Single changes to a nanobody against a RinA family activator

The target was a RinA family phage transcriptional activator from Clostridiaceae, possibly one domain of the full protein. Its site lay on helices, where glutamates and lysines were interspersed with hydrophobic side chains. All structures and binding outcomes here were computed, and none was checked by experiment.

Target sequence: MDYIRETEKWLYNYKTIKASIENLQRLYAEKEKEVKEGRPIRYDKDKLSPTYAFNSEAENIAIDLATIKSRIERMKAKVEIIETAIEGLNEIEKKIILMKYIEGHHWWRIAYEVRYNERWCRQLKNIALKKLSVAIFGEE

Starting nanobody, 114 residues: QVQLVETGGGLVQPGGSLRLSCTASGFTIDISAMTWYRQAPGKQRELVAVISSSGKNTNYTDSVRGRFTISRDNTKNMVYLQMNSLKPEDTAVYYCNVFLNNSWGQGTQVTVSS

The predicted pose of the binder on its target:
């Protein structure tokens, strides 16, 4: 595995992962609200209860909620790993990583902001990626 | 619409305490590490404290370690900064923010003077 390249992929996807979690949390809340506030319970019409159909619907909703929640928790864990790794960088390294991978700035803009030339900024980026790769994967 | 509103600032004597609150609306904070920054007049904004999304990991700048405590309540979508043993050098506008975000609100003024 190329751990530096995987680290870059995680950084590039950071904002997308957070947006996906927010969307899934909204979906979970909407589905949970349907169960709690929801539709009138349909009782038997005049003979055998359609209890089987009602139980099947309730079971499907519960499976959906558990599936959504599991996905949210896995994605949250990934975000926390990324953020904890970035917090371990020094302030210049954080700024370079933020501007390059999360905000998507060109190297001339990054160099201007941190007051170094572009070559040195790229070297600091490589140093930061090694630190992040070790923090995330235990390897570089 | 993402909004973070800081409250709880004020005037306090040296050695006193304040508790700052940050209320988030338009998004949930439980997916992000959260930060407190401060800016004193004529100085650059500086990091004060950071708390991980789960609340399990915290870190502080050296000048406040042992005196300030960052905490969060994800169910209320809030972040707090408990500030004890306040010193005149803690006088600043305090800002709450999402980790790595570059947009800033109004903040809340903390003034420590006798």
């Amino acid at each position: 595995m190329d751990y530096i390249r995987e680290t870059e992929k995680w950084l590039y996807n950071y904002k997308t992962i957070k947006a996906s979690i927010e969307n899934l949390q909204r979906l979970y809340a909407e589905k949970e609200k349907e169960v709690k506030e929801g539709r009138p319970i349909r009782y038997d019409k005049d003979k055998l209860s359609p209890t089987y159909a009602f139980n099947s619907e309730a079971e499907n909703i519960a499976i959906d909620l558990a599936t959504i929640k599991s996905r949210i928790e896995r994605m949250k864990a990934k975000v926390e790993i990324i953020e904890t790794a970035i917090e371990g960088l020094n302030e210049i390294e954080k700024k370079i990583i933020l501007m390059k991978y999360i905000e998507g700035h060109h190297w001339w803009r990054i160099a201007y902001e941190v007051r170094y030339n572009e070559r040195w900024c790229r070297q600091l980026k490589n140093i930061a990626l090694k630190k992040l790769s070790v923090a995330i994967f235990g390897e570089e | 619409q993402v909004q973070l509103v800081e409250t709880g600032g004020g005037l306090v004597q040296p050695g006193g305490s304040l508790r700052l609150s940050c209320t988030a609306s338009g998004f949930t904070i439980d997916i992000s590490a959260m930060t407190w920054y401060r800016q004193a007049p004529g100085k650059q904004r500086e990091l004060v404290a950071v708390i991980s999304s789960s609340g399990k990991n915290t870190n502080y700048t050296d000048s406040v370690r042992g005196r300030f405590t960052i905490s969060r309540d994800n169910t209320k979508n809030m972040v707090y900064l408990q500030m004890n043993s306040l010193k005149p050098e803690d006088t600043a506008v305090y800002y709450c923010n999402v980790f790595l975000n570059n947009s800033w609100g109004q903040g809340t003024q903390v003034t420590v003077s006798s």

Numbering runs sequentially along each chain and follows no antibody scheme. In the starting model, the binder's CDR1 loop met target Lys18, Ile21, Glu22, Gln25, Lys76 and Glu83. CDR2 reached target Glu80 and Glu87, while CDR3 lay against target Tyr14, Glu83, Ile86, Glu87 and Glu103. Each step changed one binder residue in the working design, meaning the best design so far, and was compared with it.

The first step, Asn57 to His in CDR2, gave a variant predicted to bind more avidly than the starting design. Both side chains only grazed target Glu80, so the contacts did not explain the gain. His57 was carried forward.

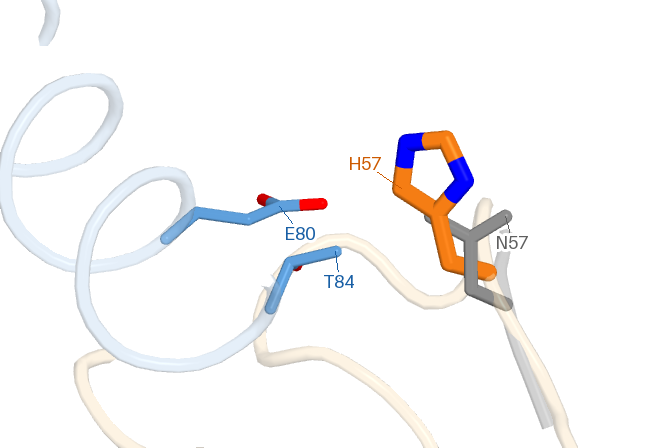
Asn57 to His near target Glu80 and Thr84, with the old side chain gray, the new one orange and target residues blue, as in all the close-ups. Each close-up shows one of several predicted models, with close polar atoms joined by dashes; the text counts only contacts that most of the models share.

Ile31 to Arg, in CDR1, fell far below the working design in the predictions. The isoleucine had nestled against target Lys18, Ile21, Glu22 and Lys76, whereas the arginine variant could not be placed reliably on the target. A long, positive side chain was probably a poor fit between two lysines. Ile31 stayed.

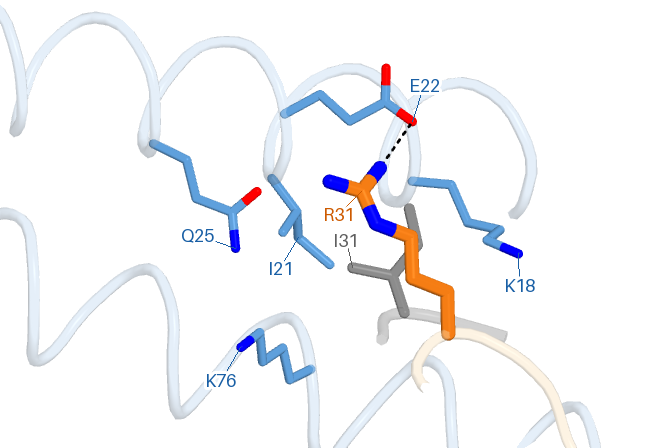
Ile31 to Arg, with target Lys18, Ile21, Glu22, Gln25 and Lys76.

With Ala33 to Ser, also in CDR1, the modelled binding was about as strong as before. The backbone still hydrogen-bonded to target Glu83, and a side-chain hydrogen bond replaced the alanine's packing on that residue. Elsewhere, binder Phe99 gained contact with target Tyr14, while binder Ser53 lost its bond to Glu80 and binder Leu100 left Ile86. These exchanges seemed to cancel, and Ala33 was retained.

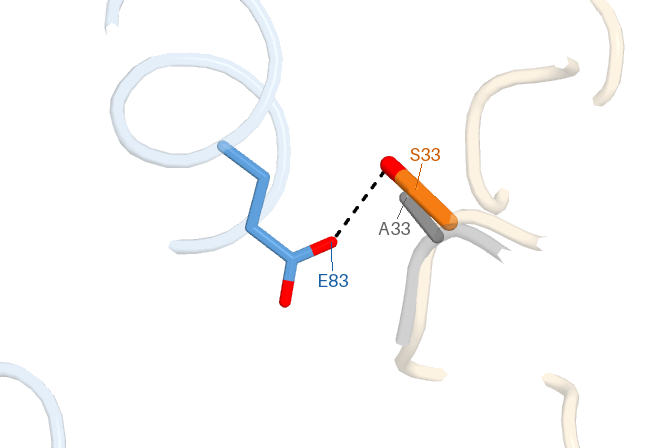
Ala33 to Ser beside target Glu83.

With Asn101 to Gly in CDR3, the binder was predicted to hold the target more tightly. Neither residue made a lasting contact with the target. Glycine allows backbone angles that other residues resist and may have eased the loop beside binder Phe99 and Leu100, though this was only an inference. Gly101 joined His57 in the working design.

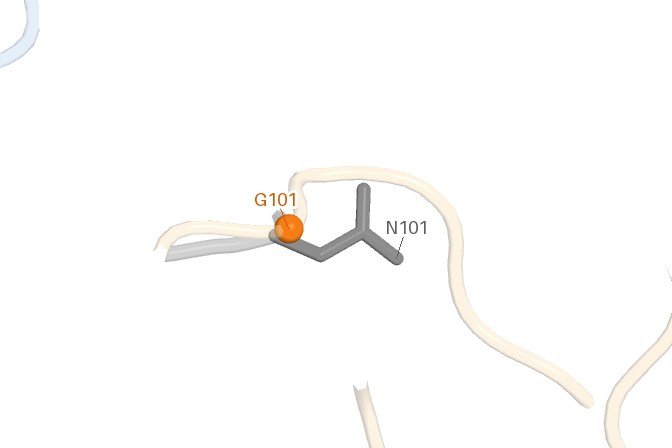
Asn101 to Gly, with no target residue close enough to be drawn.

The Thr28 to Ser variant, changed in CDR1, was expected to bind about as well as the working design. The threonine had hydrogen-bonded to target Gln25, and the serine formed no stable contact. That bond appeared dispensable, perhaps because binder Asp30 also engaged Gln25. The change was not adopted.

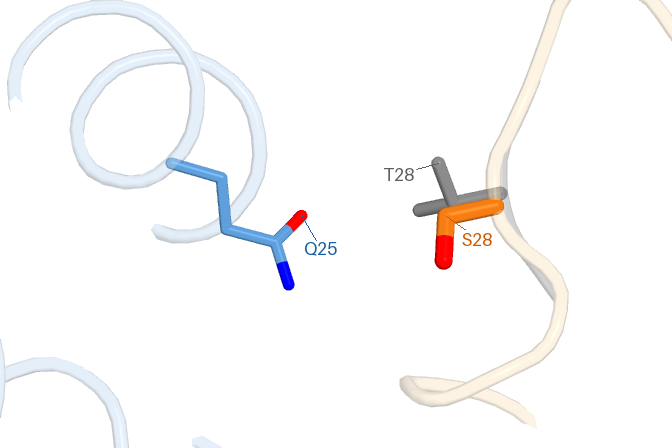
Thr28 to Ser beside target Gln25.

Val50 to Ala, in CDR2, performed far worse than the working design in the predictions. The valine had rested against target Glu87, whose side chain offers a short hydrocarbon stretch below its charged tip. Alanine lost that contact, presumably for lack of reach, and binder Leu100 came away from target Ile86. Val50 was kept.

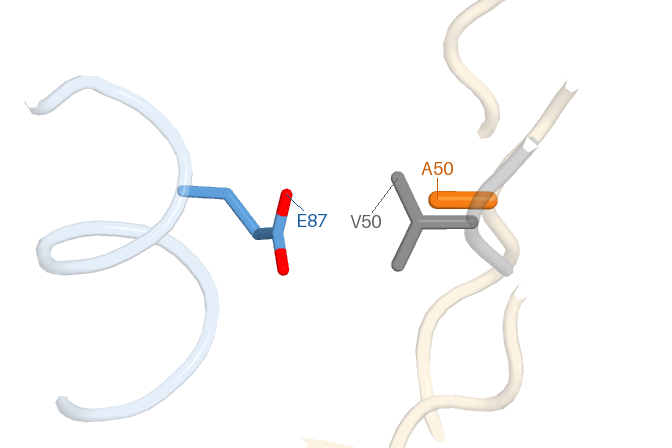
Val50 to Ala beside target Glu87.

In the Leu100 to Val variant, the computed binding was much weaker. In the working design, this CDR3 leucine lay against target Ile86 and Leu98, and valine touched target Tyr14 and Ile102 instead. The shorter side chain, branched close to the backbone, apparently could not fill the same hydrophobic patch, and its new contacts did not compensate. Leu100 remained.

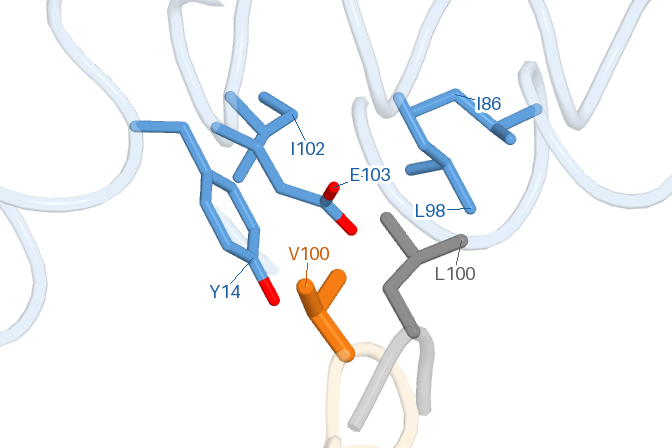
Leu100 to Val among target Tyr14, Ile86, Leu98, Ile102 and Glu103.

With Val50 to Lys, the binder was predicted to bind far less tightly. Lysine still lay against target Glu87 but formed no salt bridge with it. Binder Ala33 lost its packing on target Glu83, and binder Leu100 moved from Ile86 to Tyr14. Together with the alanine result, this suggested that the position needed compact hydrophobic bulk, so valine stayed.

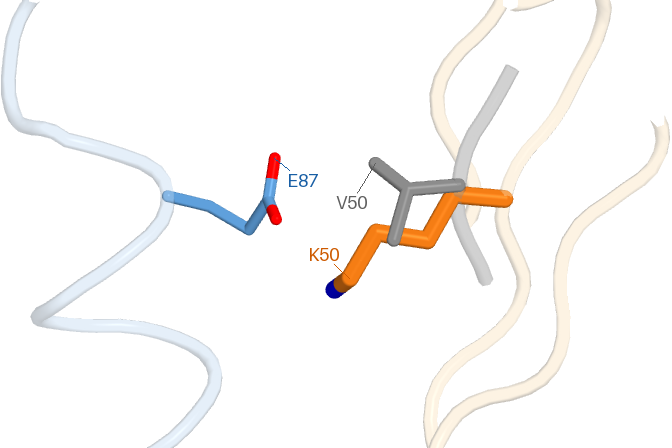
Val50 to Lys beside target Glu87.

The Phe99 to Met variant, changed in CDR3, was expected to bind less avidly than the working design. Methionine touched the same target residues as phenylalanine, Glu83, Ile86 and Glu87, although binder Ser54 lost its backbone hydrogen bond to Glu80. A flexible chain may have covered this surface less well than a flat, rigid ring. The change was dropped.

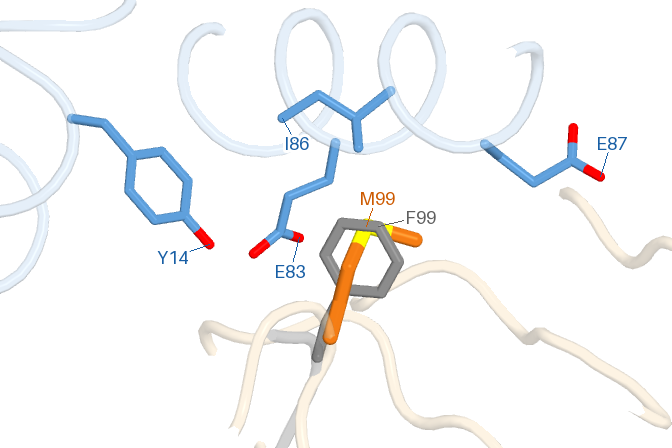
Phe99 to Met, with target Tyr14, Glu83, Ile86 and Glu87.

Phe99 to Trp trailed the working design by a wide margin in predicted binding. Tryptophan kept the phenylalanine's contacts, added target Tyr14 and Leu98, and hydrogen-bonded to Glu87, while binder Leu100 lost Ile86. The larger ring probably intruded on the space its neighbor used, so a broader set of contacts did not make a better fit. Phe99 was retained.

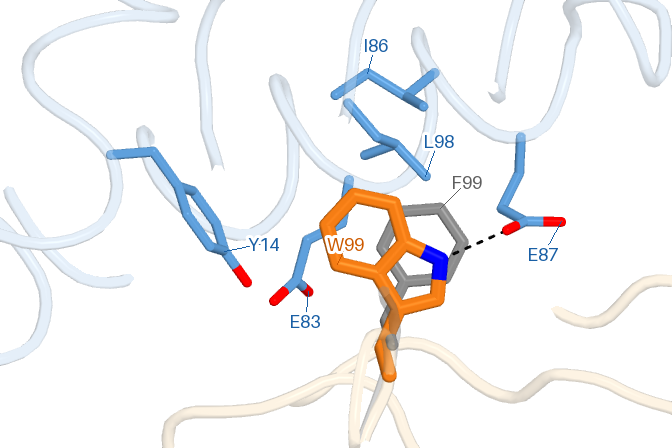
Phe99 to Trp, with target Tyr14, Glu83, Ile86, Glu87 and Leu98.

Ser54 to Ala, in CDR2, made the modelled binding much weaker. The serine had hydrogen-bonded to target Glu80 through both backbone and side chain, and alanine held neither bond. Binder Ser52 also lost its bond to Glu80, and binder Ile31 and Ala33 lost their packing on Lys76 and Glu83, respectively. One hydroxyl thus seemed to help seat both loops, and Ser54 stayed.

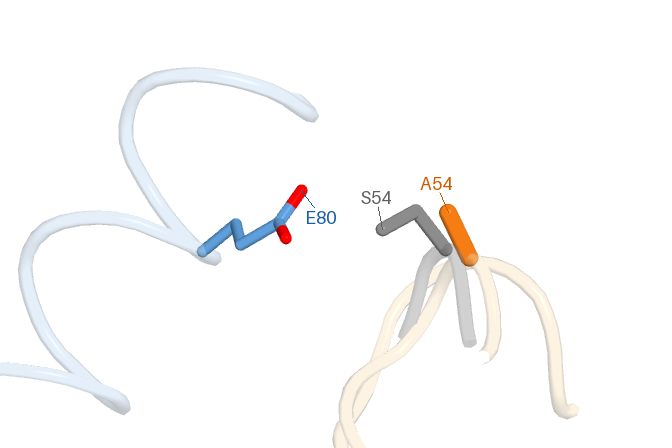
Ser54 to Ala beside target Glu80.

With Phe99 to Tyr, the binder was predicted to bind about as tightly as before. The ring kept its contacts with target Glu83, Ile86 and Glu87 and added a hydrogen bond to Glu87, while binder Ser32 gained one to Glu83. Against this, binder Ile31 and Ala33 lost packing on Lys76 and Glu83, and binder Leu100 traded Ile86 for Tyr14. A single aromatic ring appeared to suit the position with or without a hydroxyl. The working design kept phenylalanine.

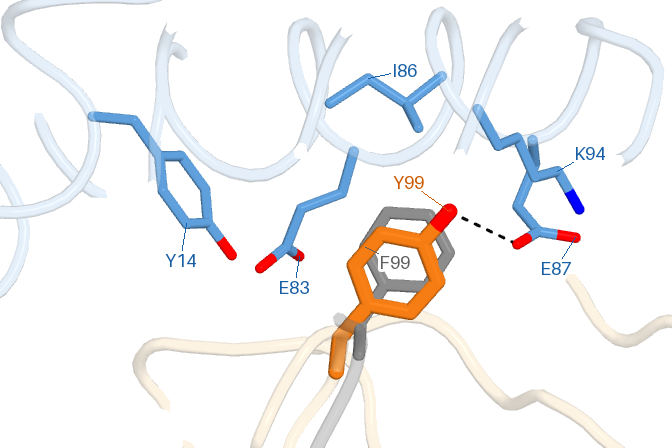
Phe99 to Tyr, with target Tyr14, Glu83, Ile86, Glu87 and Lys94.

The Ser54 to Asp variant was expected to bind far less avidly. In place of the serine's hydrogen bonds, it put a negative charge next to target Glu80. Binder Ser52 lost both its bond and its packing there, and binder Ala33 no longer packed on Glu83. Repulsion probably added to the cost of losing the hydroxyl, and the change was discarded.

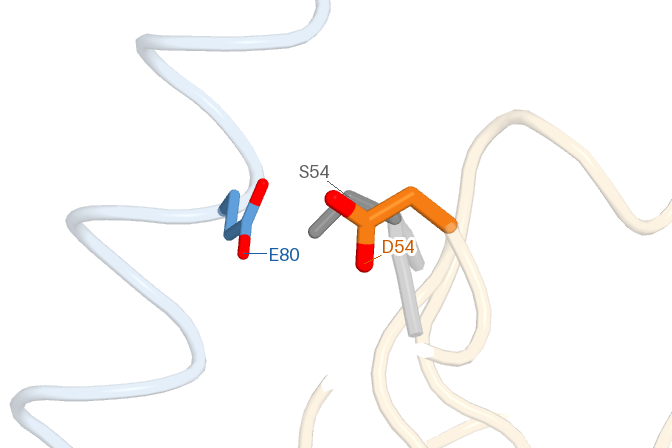
Ser54 to Asp beside target Glu80.

Asp30 to Ala, in CDR1, came out far behind the working design in the predictions. The aspartate had formed a salt bridge with target Lys76 and a hydrogen bond with Gln25. Alanine could offer neither, and no reliable bound arrangement emerged. The carboxylate probably anchored this end of the interface, so Asp30 remained.

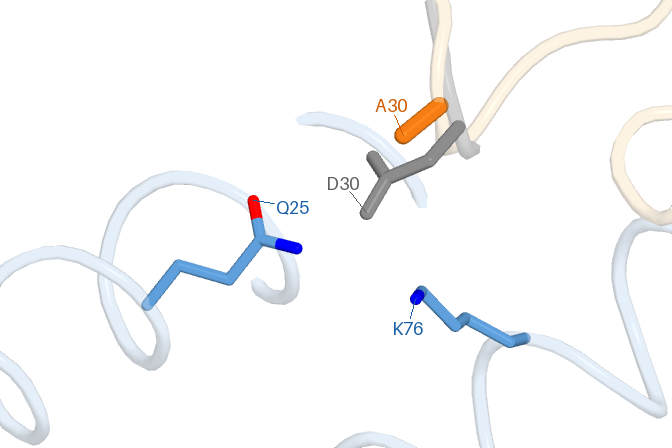
Asp30 to Ala, with target Gln25 and Lys76.

In the Ser54 to Asn variant, the computed binding was much weaker than in the working design. Asparagine still hydrogen-bonded to target Glu80, but the backbone bond disappeared, as did binder Ser52's hold on Glu80 and Ala33's packing on Glu83. Polarity alone was apparently insufficient. All three replacements cost Ser52 its bond, suggesting that the loop needed serine's small size and hydroxyl together. Serine was kept.

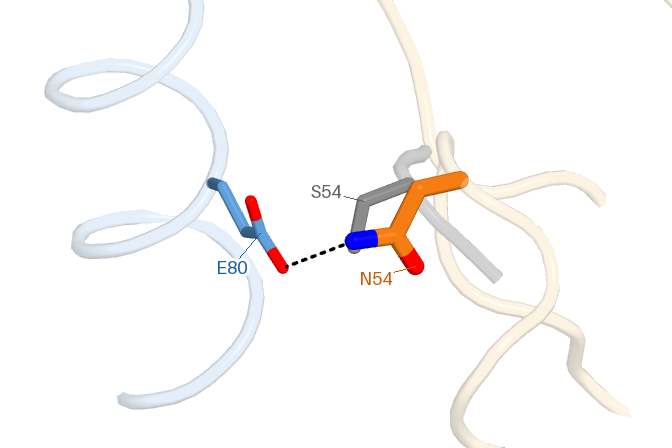
Ser54 to Asn beside target Glu80.

With Ile31 to Val, the binder was predicted to bind less tightly. Valine stayed against target Ile21 and Glu22 but no longer reached Lys18 or Lys76. Being one carbon smaller, it probably left the space among these side chains underfilled. The change was not carried forward.

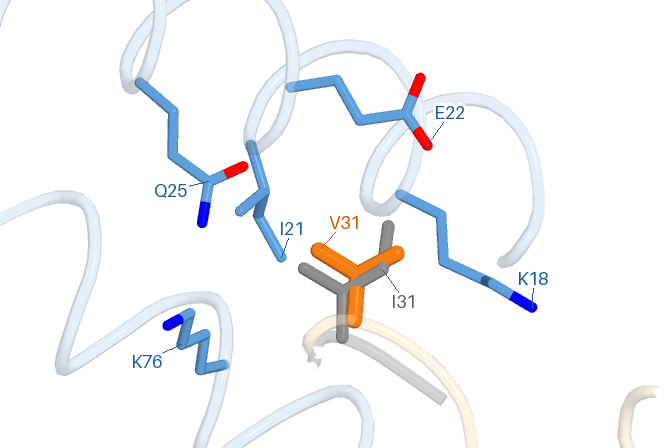
Ile31 to Val, with target Lys18, Ile21, Glu22, Gln25 and Lys76.

The Ile31 to Asn variant was expected to bind less avidly than the working design. The isoleucine's packing gave way to a backbone hydrogen bond with target Lys18 and a side-chain bond with Gln25. Binder Phe99 gained Tyr14, but binder Asp30 lost its bond to Gln25, Ser54 its backbone bond to Glu80, and Leu100 its contact with Ile86. Despite its charged surroundings, the position seemed to call for a well-fitted nonpolar side chain, and isoleucine stayed.

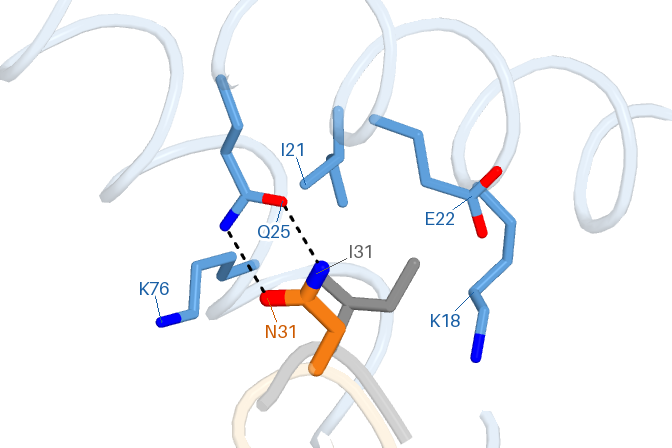
Ile31 to Asn, with target Lys18, Ile21, Glu22, Gln25 and Lys76.

Asn59 to Arg, in CDR2, underperformed the working design in predicted binding. The asparagine had only brushed target Glu87, whereas arginine lay against it and formed a salt bridge. It also came close to the positive charge of target Lys94, and binder Leu100 lost Ile86. Repulsion may have outweighed the new ion pair, and Asn59 was retained.

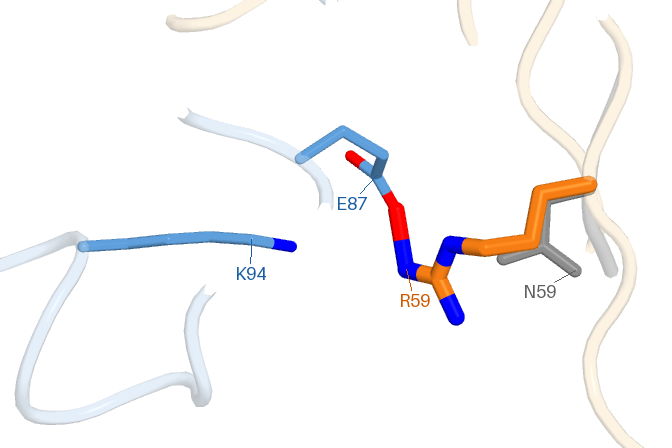
Asn59 to Arg, with target Glu87 and Lys94.

The best design overall carried Asn57 to His and Asn101 to Gly. It was predicted to bind far better than the start, with a confidently modelled interface.

Final nanobody: QVQLVETGGGLVQPGGSLRLSCTASGFTIDISAMTWYRQAPGKQRELVAVISSSGKHTNYTDSVRGRFTISRDNTKNMVYLQMNSLKPEDTAVYYCNVFLGNSWGQGTQVTVSS

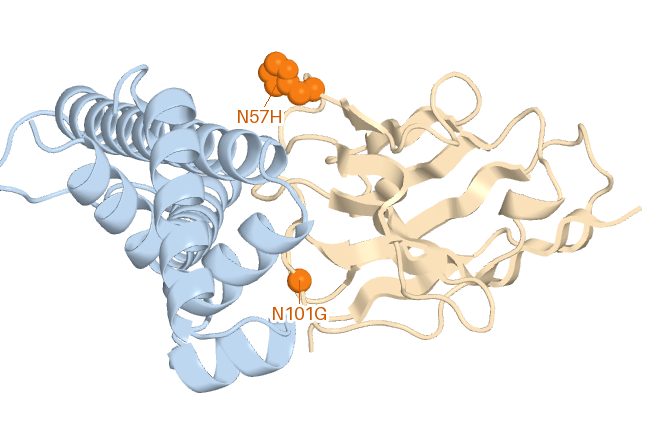
The whole final complex, with the target pale blue, the binder pale orange and the side chains that differ from the start as orange spheres.

Across these steps, the predictions favored preserving the central contacts and making gains at their margins, where His57 and Gly101 helped for reasons the contacts left open. In CDR1, they favored an acidic Asp30 facing target Lys76 and Gln25, and a nonpolar Ile31 filling the space among target Lys18, Ile21, Glu22 and Lys76. Binder positions 28 and 33 both tolerated serine. In CDR2, they favored the small hydroxyl of Ser54, holding target Glu80 alongside binder Ser52 and Ser53, and compact Val50 against target Glu87. In CDR3, they favored phenylalanine or tyrosine at position 99, over target Glu83, Ile86 and Glu87, and leucine at position 100, against target Ile86 and Leu98.

The predictions disfavored shrinking the hydrophobic side chains at binder positions 31, 50 and 100, enlarging the ring at 99 or replacing it with a flexible chain, and removing the charge at 30 or the serine at 54. They also disfavored a negative charge beside target Glu80 and positive charges at binder positions 31, 50 and 59. On this highly charged surface, the models preferred side chains that fitted closely, and an extra hydrogen bond or salt bridge did not by itself improve predicted binding.